# Nanobody mutations against a Pseudomonas tyrosine-type recombinase/integrase

The target was a tyrosine-type recombinase/integrase from Pseudomonas, possibly a single domain of it.

Target sequence: MPERDVLLLWLTHTTGLRVTELAQLEISNVLHPSGSVRSEVHLSSAITKGARARNVYLTHARCIDALKRWLDVRLQRGWGGGWI

Starting nanobody, numbered sequentially along the chain: QVQLVESGGGLVQAGGSLRLSCGASGTDDIINLMGWYRQASGKQRELVASITLFGGPLYADSVKGRFTISRDNAKNTVYLQMNSLKPEDTAVYYCKAGKVDDDTLYHYWGQGTQVTVSS

Backbone model:
């Protein structure tokens, strides 16, 4: 799934998200109900492996584009519990 | 509650064209996924075309190059332009919407519109 691989590359390099944190993200963490991509992503302490909750920021245009391409794949092919 | 209303079906000669429309109401939120399915008599419902906010459209192989899906986000409306129609395109065409709410993709279906292509 090349769209997923591109997204993971951009997310890790532009936001500092750890792989284990990525695996726990829910779509509501990255997407507003309006359908727009959130610029601020809240990571609860459950996601951070016992570290304090923190925010990361989706501001790089290529990261946002990679997220949109992956969401297109997930919406078209089927929705599961873990969207990543 | 999302409600879908289709229009534009009817009877057309082979080689002709029709344009289907589907408006979504009951929400001010934009619809994440919109598309068209069809069901011919005695067959299972099948995907014809779908479109999201994020990427290019997806088509069934049988309609590629003849059908075009598009959407108007301001109106929460999806369209299907059907060109070069064939008798095998005869079916009830259903609009489908997918809306993400609380991490769940909820599905909504229209009531369907009949398309009949005569030889």

All structures and effects on binding below were computed, so they are plausible estimates rather than measurements.

## 1. Phenylalanine 54 to leucine

The starting nanobody served as the first template. Its Phe54, in CDR2, rested against the target's helical residues Lys68, Leu71 and Leu75 and the loop residue Leu31. With leucine in its place, predicted affinity fell, and the mutant could not be placed reliably on the target. Leucine is hydrophobic too, but it probably covered this patch less well than a broad, flat ring.

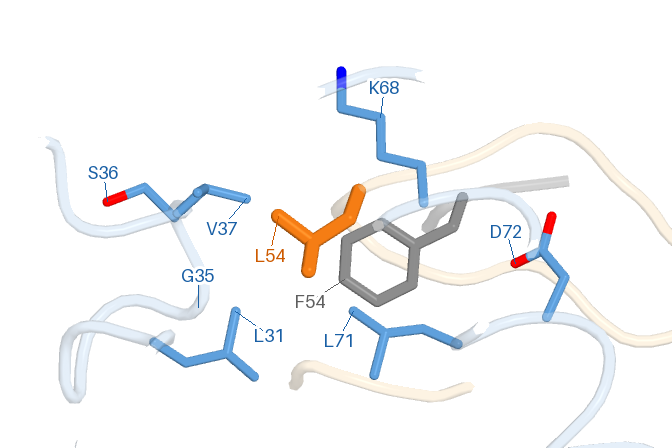
Phenylalanine 54 (old side chain, gray) to leucine (new side chain, orange), with target residues including Leu31, Lys68 and Leu71 in blue. Each close-up shows one of several predicted models, with close polar atoms joined by dashes; the text follows the consensus of the predictions, so the two can differ.

## 2. Phenylalanine 54 to histidine

This mutant put a different ring at the position facing the target's Leu31, Lys68, Leu71 and Leu75. Predicted binding was reduced, again without a trustworthy binding mode. Aromatic character alone seemed insufficient, perhaps because histidine is too small and polar for a surface made largely of leucines.

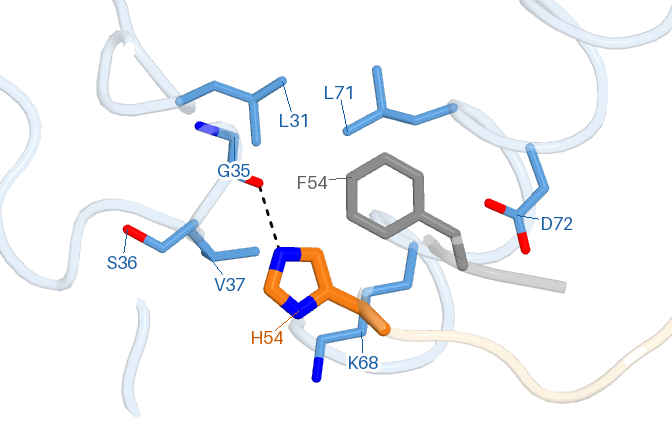
Phenylalanine 54 to histidine, shown with target Leu31, Gly35, Lys68 and Leu71.

## 3. Leucine 33 to arginine

In CDR1, the template's Leu33 lay against Leu75 and Gln76 of the target helix. Arginine here was computed to be unfavorable, and the geometry of the complex became uncertain. A long, charged side chain may have been hard to accommodate beside the target's nonpolar Leu75.

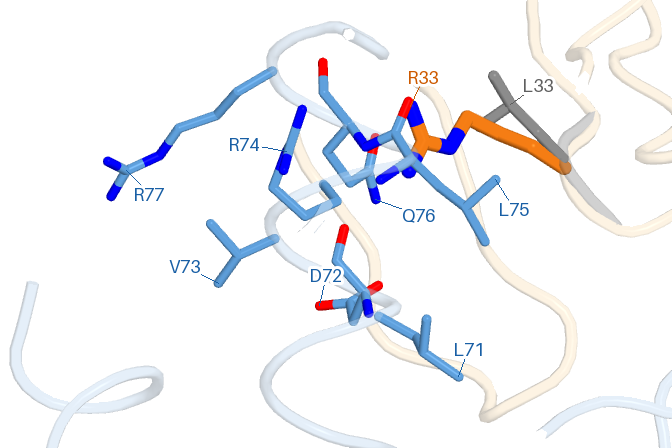
Leucine 33 to arginine, overlaid on the template's pose, with the target stretch from Leu71 to Arg77.

## 4. Phenylalanine 54 to serine

Serine replaced the nanobody ring that contacted target Leu31, Lys68, Leu71 and Leu75. Predicted affinity fell, and no dependable pose emerged. So short and polar a side chain would presumably leave most of that hydrophobic surface uncovered.

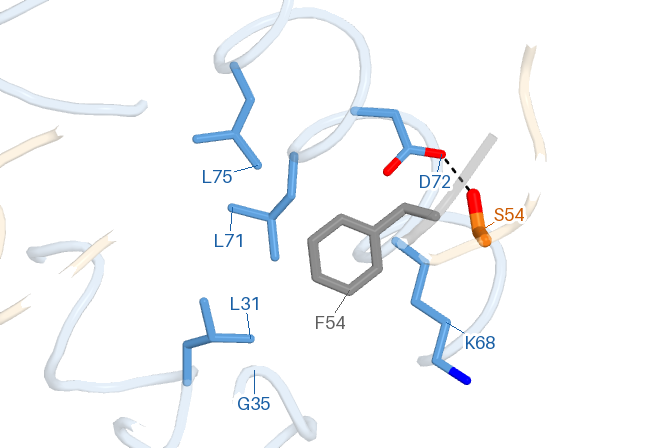
Phenylalanine 54 to serine, shown with target Leu31, Lys68, Leu71 and Leu75.

## 5. Phenylalanine 54 to aspartate and aspartate 103 to serine

One mutation put an acid on the patch covered by the nanobody's Phe54. The other removed an acid from CDR3, where Asp103 sat near the target's like-charged Glu26. Asp103 also hydrogen-bonded to target Ser28 and the backbone of Ile27 and Ser28, and through its own backbone to target Trp79.

The pair was computed to be unfavorable, and the nanobody's placement was unreliable. The two effects could not be separated, although the earlier substitutions at position 54 made loss of the ring a likely contributor.

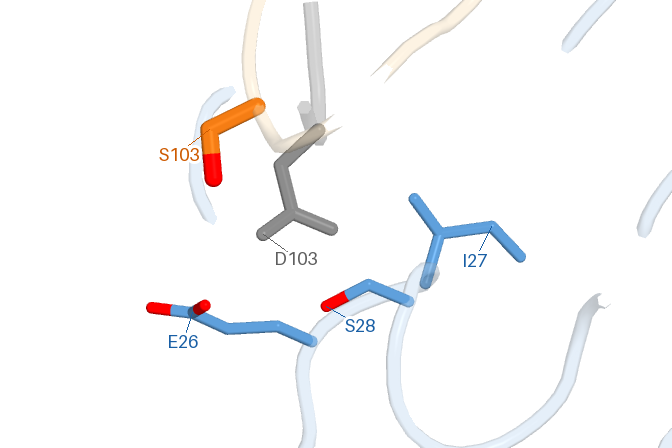
Aspartate 103 to serine, overlaid on the template's pose, with target Glu26, Ile27 and Ser28.

## 6. Isoleucine 51 to glutamine

The template's Ile51, in CDR2, only grazed target Gln76. With glutamine there, predicted binding was reduced and the binding mode was left in doubt. So faint a contact did not explain the result. This position usually points into a nanobody's core, so a polar residue may have unsettled CDR2.

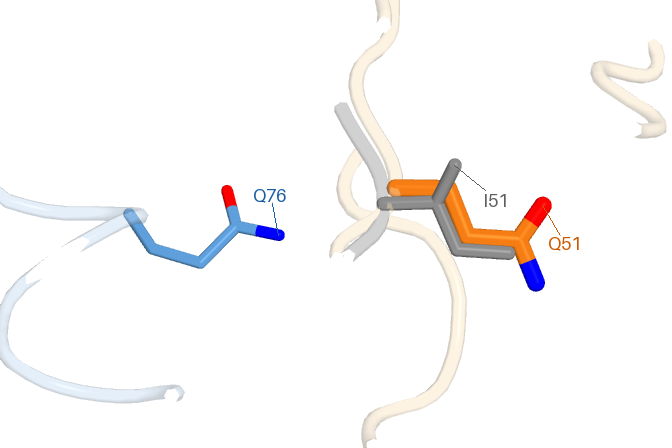
Isoleucine 51 to glutamine, shown with target Gln76.

## 7. Phenylalanine 54 to tyrosine and aspartate 103 to serine

This mutant added a hydroxyl to the ring facing target Leu31, Lys68, Leu71 and Leu75, and replaced the acid that lay near target Glu26 and bonded to Ser28. Predicted affinity rose, and the double mutant became the template.

Tyr54 kept those ring contacts and also reached target Gly35, forming a hydrogen bond with its backbone. Ser103 gave up the aspartate's hydrogen bonds but made one to target Glu26, where there had been like charges. Either mutation, or both, could have supplied the gain. Since mutant 5 also carried Ser103, the comparison favored tyrosine over aspartate at position 54.

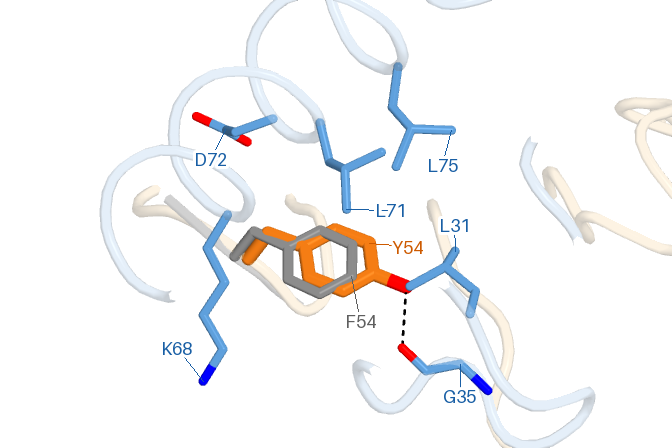
Phenylalanine 54 to tyrosine, shown with target Leu31, Gly35, Lys68, Leu71 and Leu75.

## 8. Glycine 56 to lysine

Gly56, in the template's CDR2, made only glancing contact with target Asp72 and Gln76. Introducing lysine reduced predicted binding.

Lys56 lay against both residues and hydrogen-bonded to Gln76 through its backbone, but the pose shifted. The nanobody's Ile30 gained contact with target Ser34, and its Leu33 with target Gln76 and Trp79. Meanwhile, its Ser50 lost a hydrogen bond to Gln76, Thr52 lost contact with Leu75, and Tyr54 no longer packed against Gly35. The added bulk probably displaced CDR2 at a cost the new contacts did not repay.

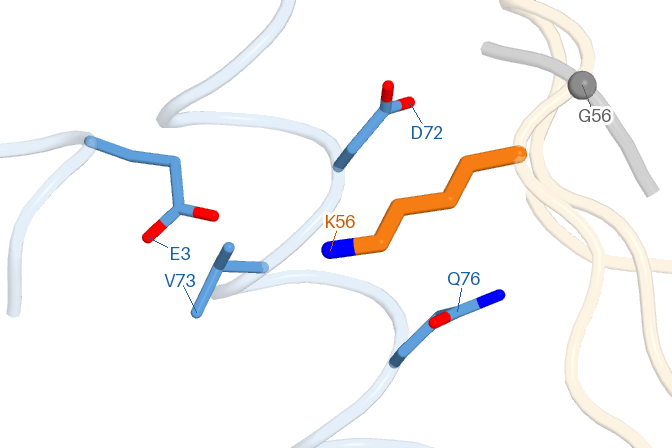
Glycine 56 to lysine, shown with target Glu3, Asp72, Val73 and Gln76.

## 9. Threonine 52 to asparagine

The template's Thr52, in CDR2, hydrogen-bonded to target Asp72 and sat against Leu75 and Gln76. Predicted binding was essentially unchanged with asparagine, and the template was kept.

The mutant adopted a different pose, in which Asn52 still bonded to Asp72 but no longer packed against the other two residues. This suggested that a donor for the target's carboxylate mattered more than the exact shape, although the new pose complicated the comparison.

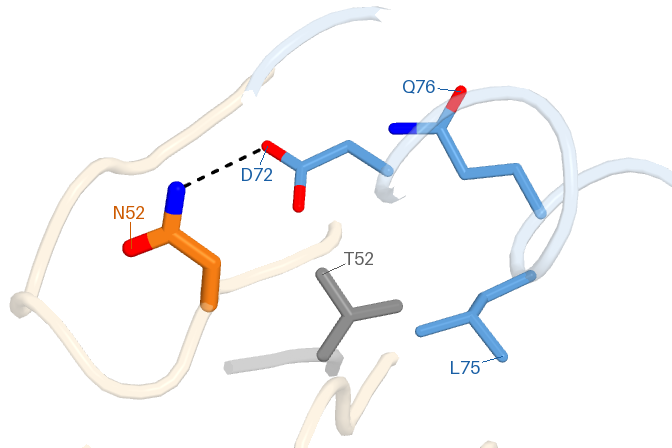
Threonine 52 to asparagine, shown with target Asp72, Leu75 and Gln76.

## 10. Asparagine 32 to histidine

Asn32, in the template's CDR1, leaned on target Leu75. The mutation to histidine was computed to be favorable and was carried forward alongside Tyr54 and Ser103.

His32 touched the same leucine. Elsewhere, the nanobody's Ile30 gained contact with target Ser34, while its Lys99 lost a hydrogen bond to the backbone of target Pro33. The contacts did not clearly account for the gain, though a ring may cover Leu75 better than a small amide.

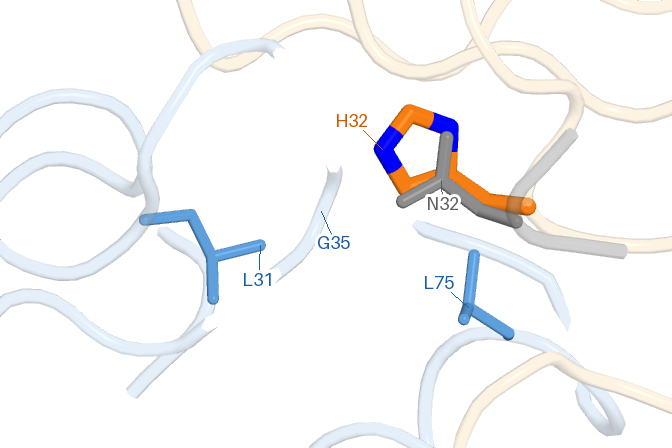
Asparagine 32 to histidine, shown with target Leu31, Gly35 and Leu75.

## 11. Leucine 33 to glutamine and leucine 53 to phenylalanine

In this template, Leu33 only brushed target Leu75 and Gln76, and Leu53 in CDR2 only brushed target Gly35. When both were replaced, predicted affinity fell sharply and no credible pose was obtained.

Such light contacts did not explain the size of the loss, and neither mutation was tested alone. A polar residue at position 33 may have been unwelcome, as with arginine earlier, or Phe53 may have crowded the target loop.

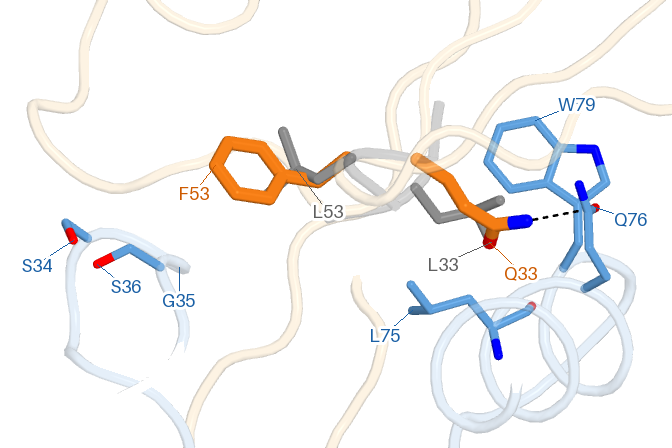
Leucine 33 to glutamine and leucine 53 to phenylalanine, shown with target Ser34, Gly35, Leu75, Gln76 and Trp79.

## 12. Threonine 52 to valine

Valine kept the shape of the nanobody's Thr52, which packed against target Leu75 and Gln76, but lacked the hydroxyl that bonded to target Asp72. Predicted binding was greatly reduced, and the complex could not be modelled with confidence. Together with the tolerance of asparagine, this pointed to the hydrogen bond as the important feature. A methyl group would leave the carboxylate without its partner.

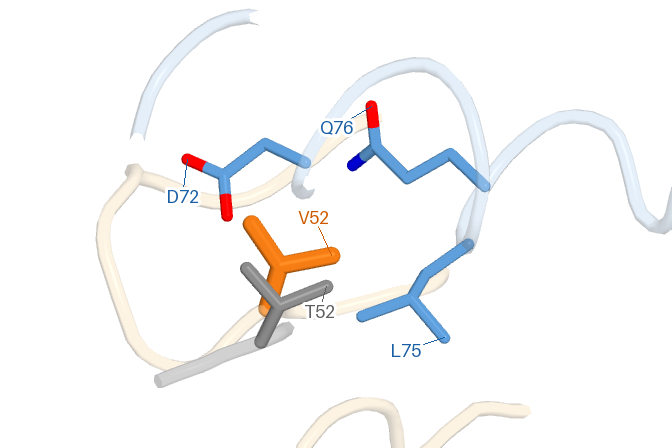
Threonine 52 to valine, shown with target Asp72, Leu75 and Gln76.

## 13. Threonine 52 to isoleucine and leucine 58 to glutamate

These CDR2 mutations replaced the hydrogen-bond partner of target Asp72 and a leucine that rested on target Gln76. The combination was computed to be strongly unfavorable, with no reliable placement. Isoleucine, like valine, cannot donate a side-chain hydrogen bond, which may have been enough to cause the loss. The separate effect of Glu58 remained unknown.

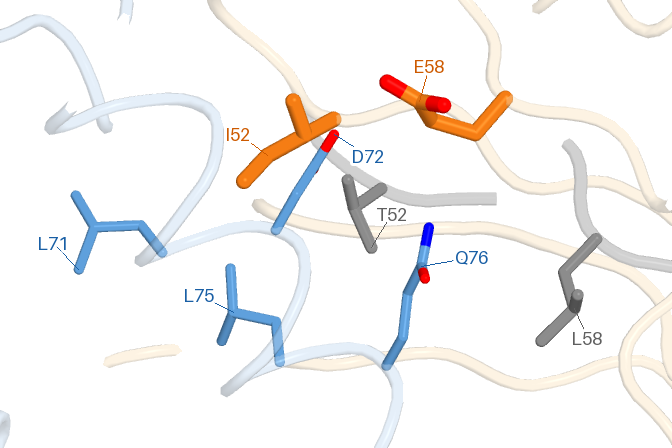
Threonine 52 to isoleucine and leucine 58 to glutamate, shown with target Leu71, Asp72, Leu75 and Gln76.

## 14. Leucine 58 to threonine

Here the nanobody leucine that packed against target Gln76 was mutated alone. Predicted affinity fell steeply. Thr58 scarcely reached Gln76, suggesting that leucine's longer nonpolar side chain was needed to cover it and perhaps to shield neighboring hydrogen bonds from water.

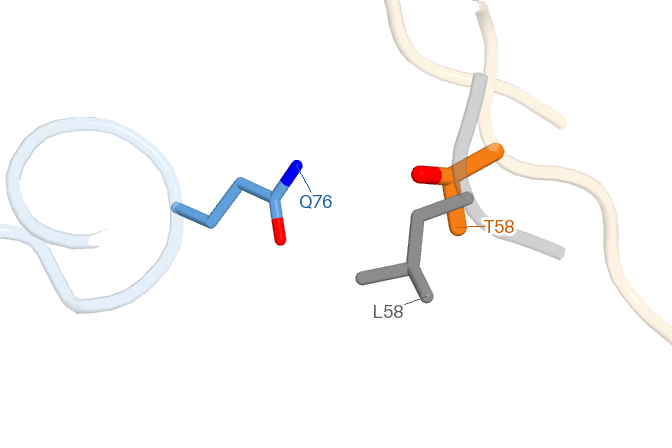
Leucine 58 to threonine, shown with target Gln76.

## 15. Leucine 105 to methionine

In CDR3, the template's Leu105 contacted target Leu75, Gly78 and Trp79. With methionine, predicted binding was improved, and this mutant became the template.

Met105 kept the contacts with Leu75 and Trp79 but not Gly78, and the nanobody's His32 gained contact with target Ile27. The flexible, unbranched side chain may have fitted the leucine and tryptophan more easily while letting CDR1 settle closer.

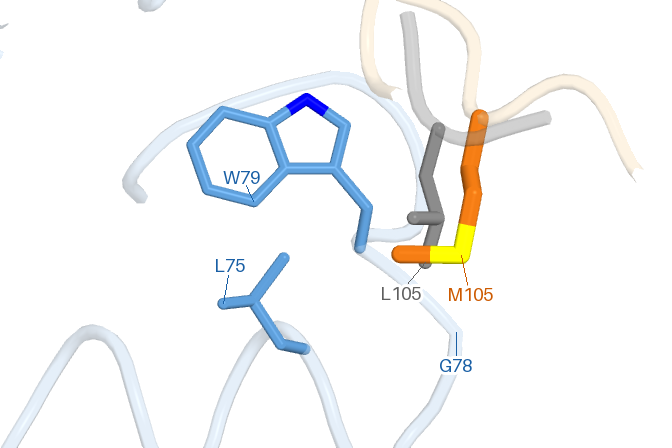
Leucine 105 to methionine, shown with target Leu75, Gly78 and Trp79.

## 16. Tyrosine 54 to threonine and proline 57 to glutamine

The template's Tyr54 bonded to the backbone of target Gly35 and lay against Lys68 and Leu71, while its Pro57 just grazed target Gln76. Mutating both produced a large fall in predicted affinity, so the template was retained.

Thr54 still touched Lys68 and formed a hydrogen bond to target Asp72, but lost Gly35 and Leu71. Gln57 remained marginal to the interface. The nanobody's Leu33 gained contact with Gln76, but its Ile30 and Ser50 lost backbone hydrogen bonds to target Pro33 and Gln76, respectively. Loss of the ring fitted the earlier pattern, although removing proline could also have loosened CDR2.

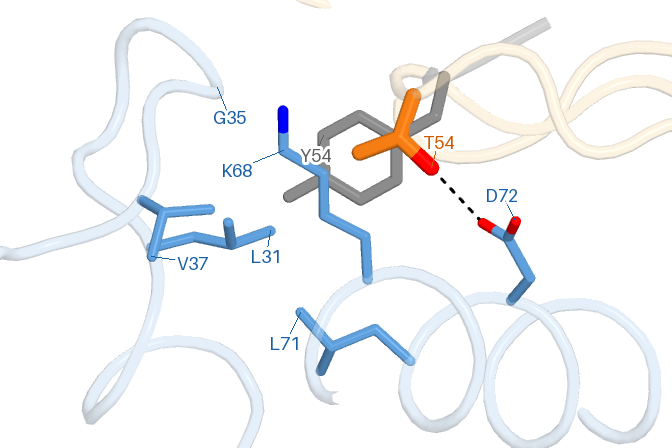
Tyrosine 54 to threonine, shown with target Leu31, Gly35, Lys68, Leu71 and Asp72.

## The resulting design

The best design was mutant 15, which combined asparagine 32 to histidine, phenylalanine 54 to tyrosine, aspartate 103 to serine and leucine 105 to methionine. Its predicted binding was greatly improved over the starting nanobody, and its interface was modelled with confidence.

Final sequence: QVQLVESGGGLVQAGGSLRLSCGASGTDDIIHLMGWYRQASGKQRELVASITLYGGPLYADSVKGRFTISRDNAKNTVYLQMNSLKPEDTAVYYCKAGKVDDSTMYHYWGQGTQVTVSS

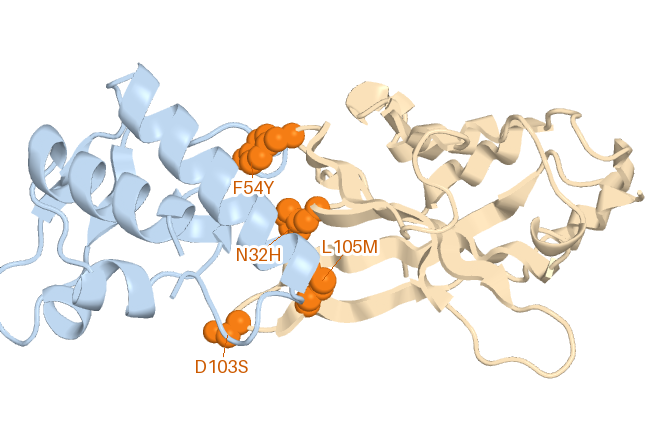
The final complex, with the target in pale blue, the nanobody in pale orange and the side chains that differ from the start as orange spheres.

## What the predictions favored

The modelled interface centered on the target helix from Lys68 to Gln76, with CDR2 supplying much of the contact. The predictions favored a large aromatic residue at nanobody position 54, over target Lys68 and Leu71, where tyrosine could also bond to the Gly35 backbone. Position 52 appeared to need a small hydrogen-bond donor for target Asp72. Target Gln76 was held by hydrogen bonds from the nanobody's Ser50 and Gly56 backbone, and by packing from its Leu58.

Around target Ile27, Leu75 and Trp79, the predictions favored His32 and a flexible, hydrophobic Met105, with the nanobody's Val100 adding nonpolar contact. Ile30 and Leu53 met the target loop from Pro33 to Gly35. Near target Glu26, a neutral residue at position 103 was plausibly preferable, though it was never tested alone, and the nanobody's Asp102 remained an untested like-charge neighbor.

The predictions argued against smaller side chains at nanobody position 54, nonpolar ones at 52, a short polar one at 58 and a bulky lysine at 56. They also favored leaving Leu33 and Ile51 hydrophobic, even where these residues made little contact with the target.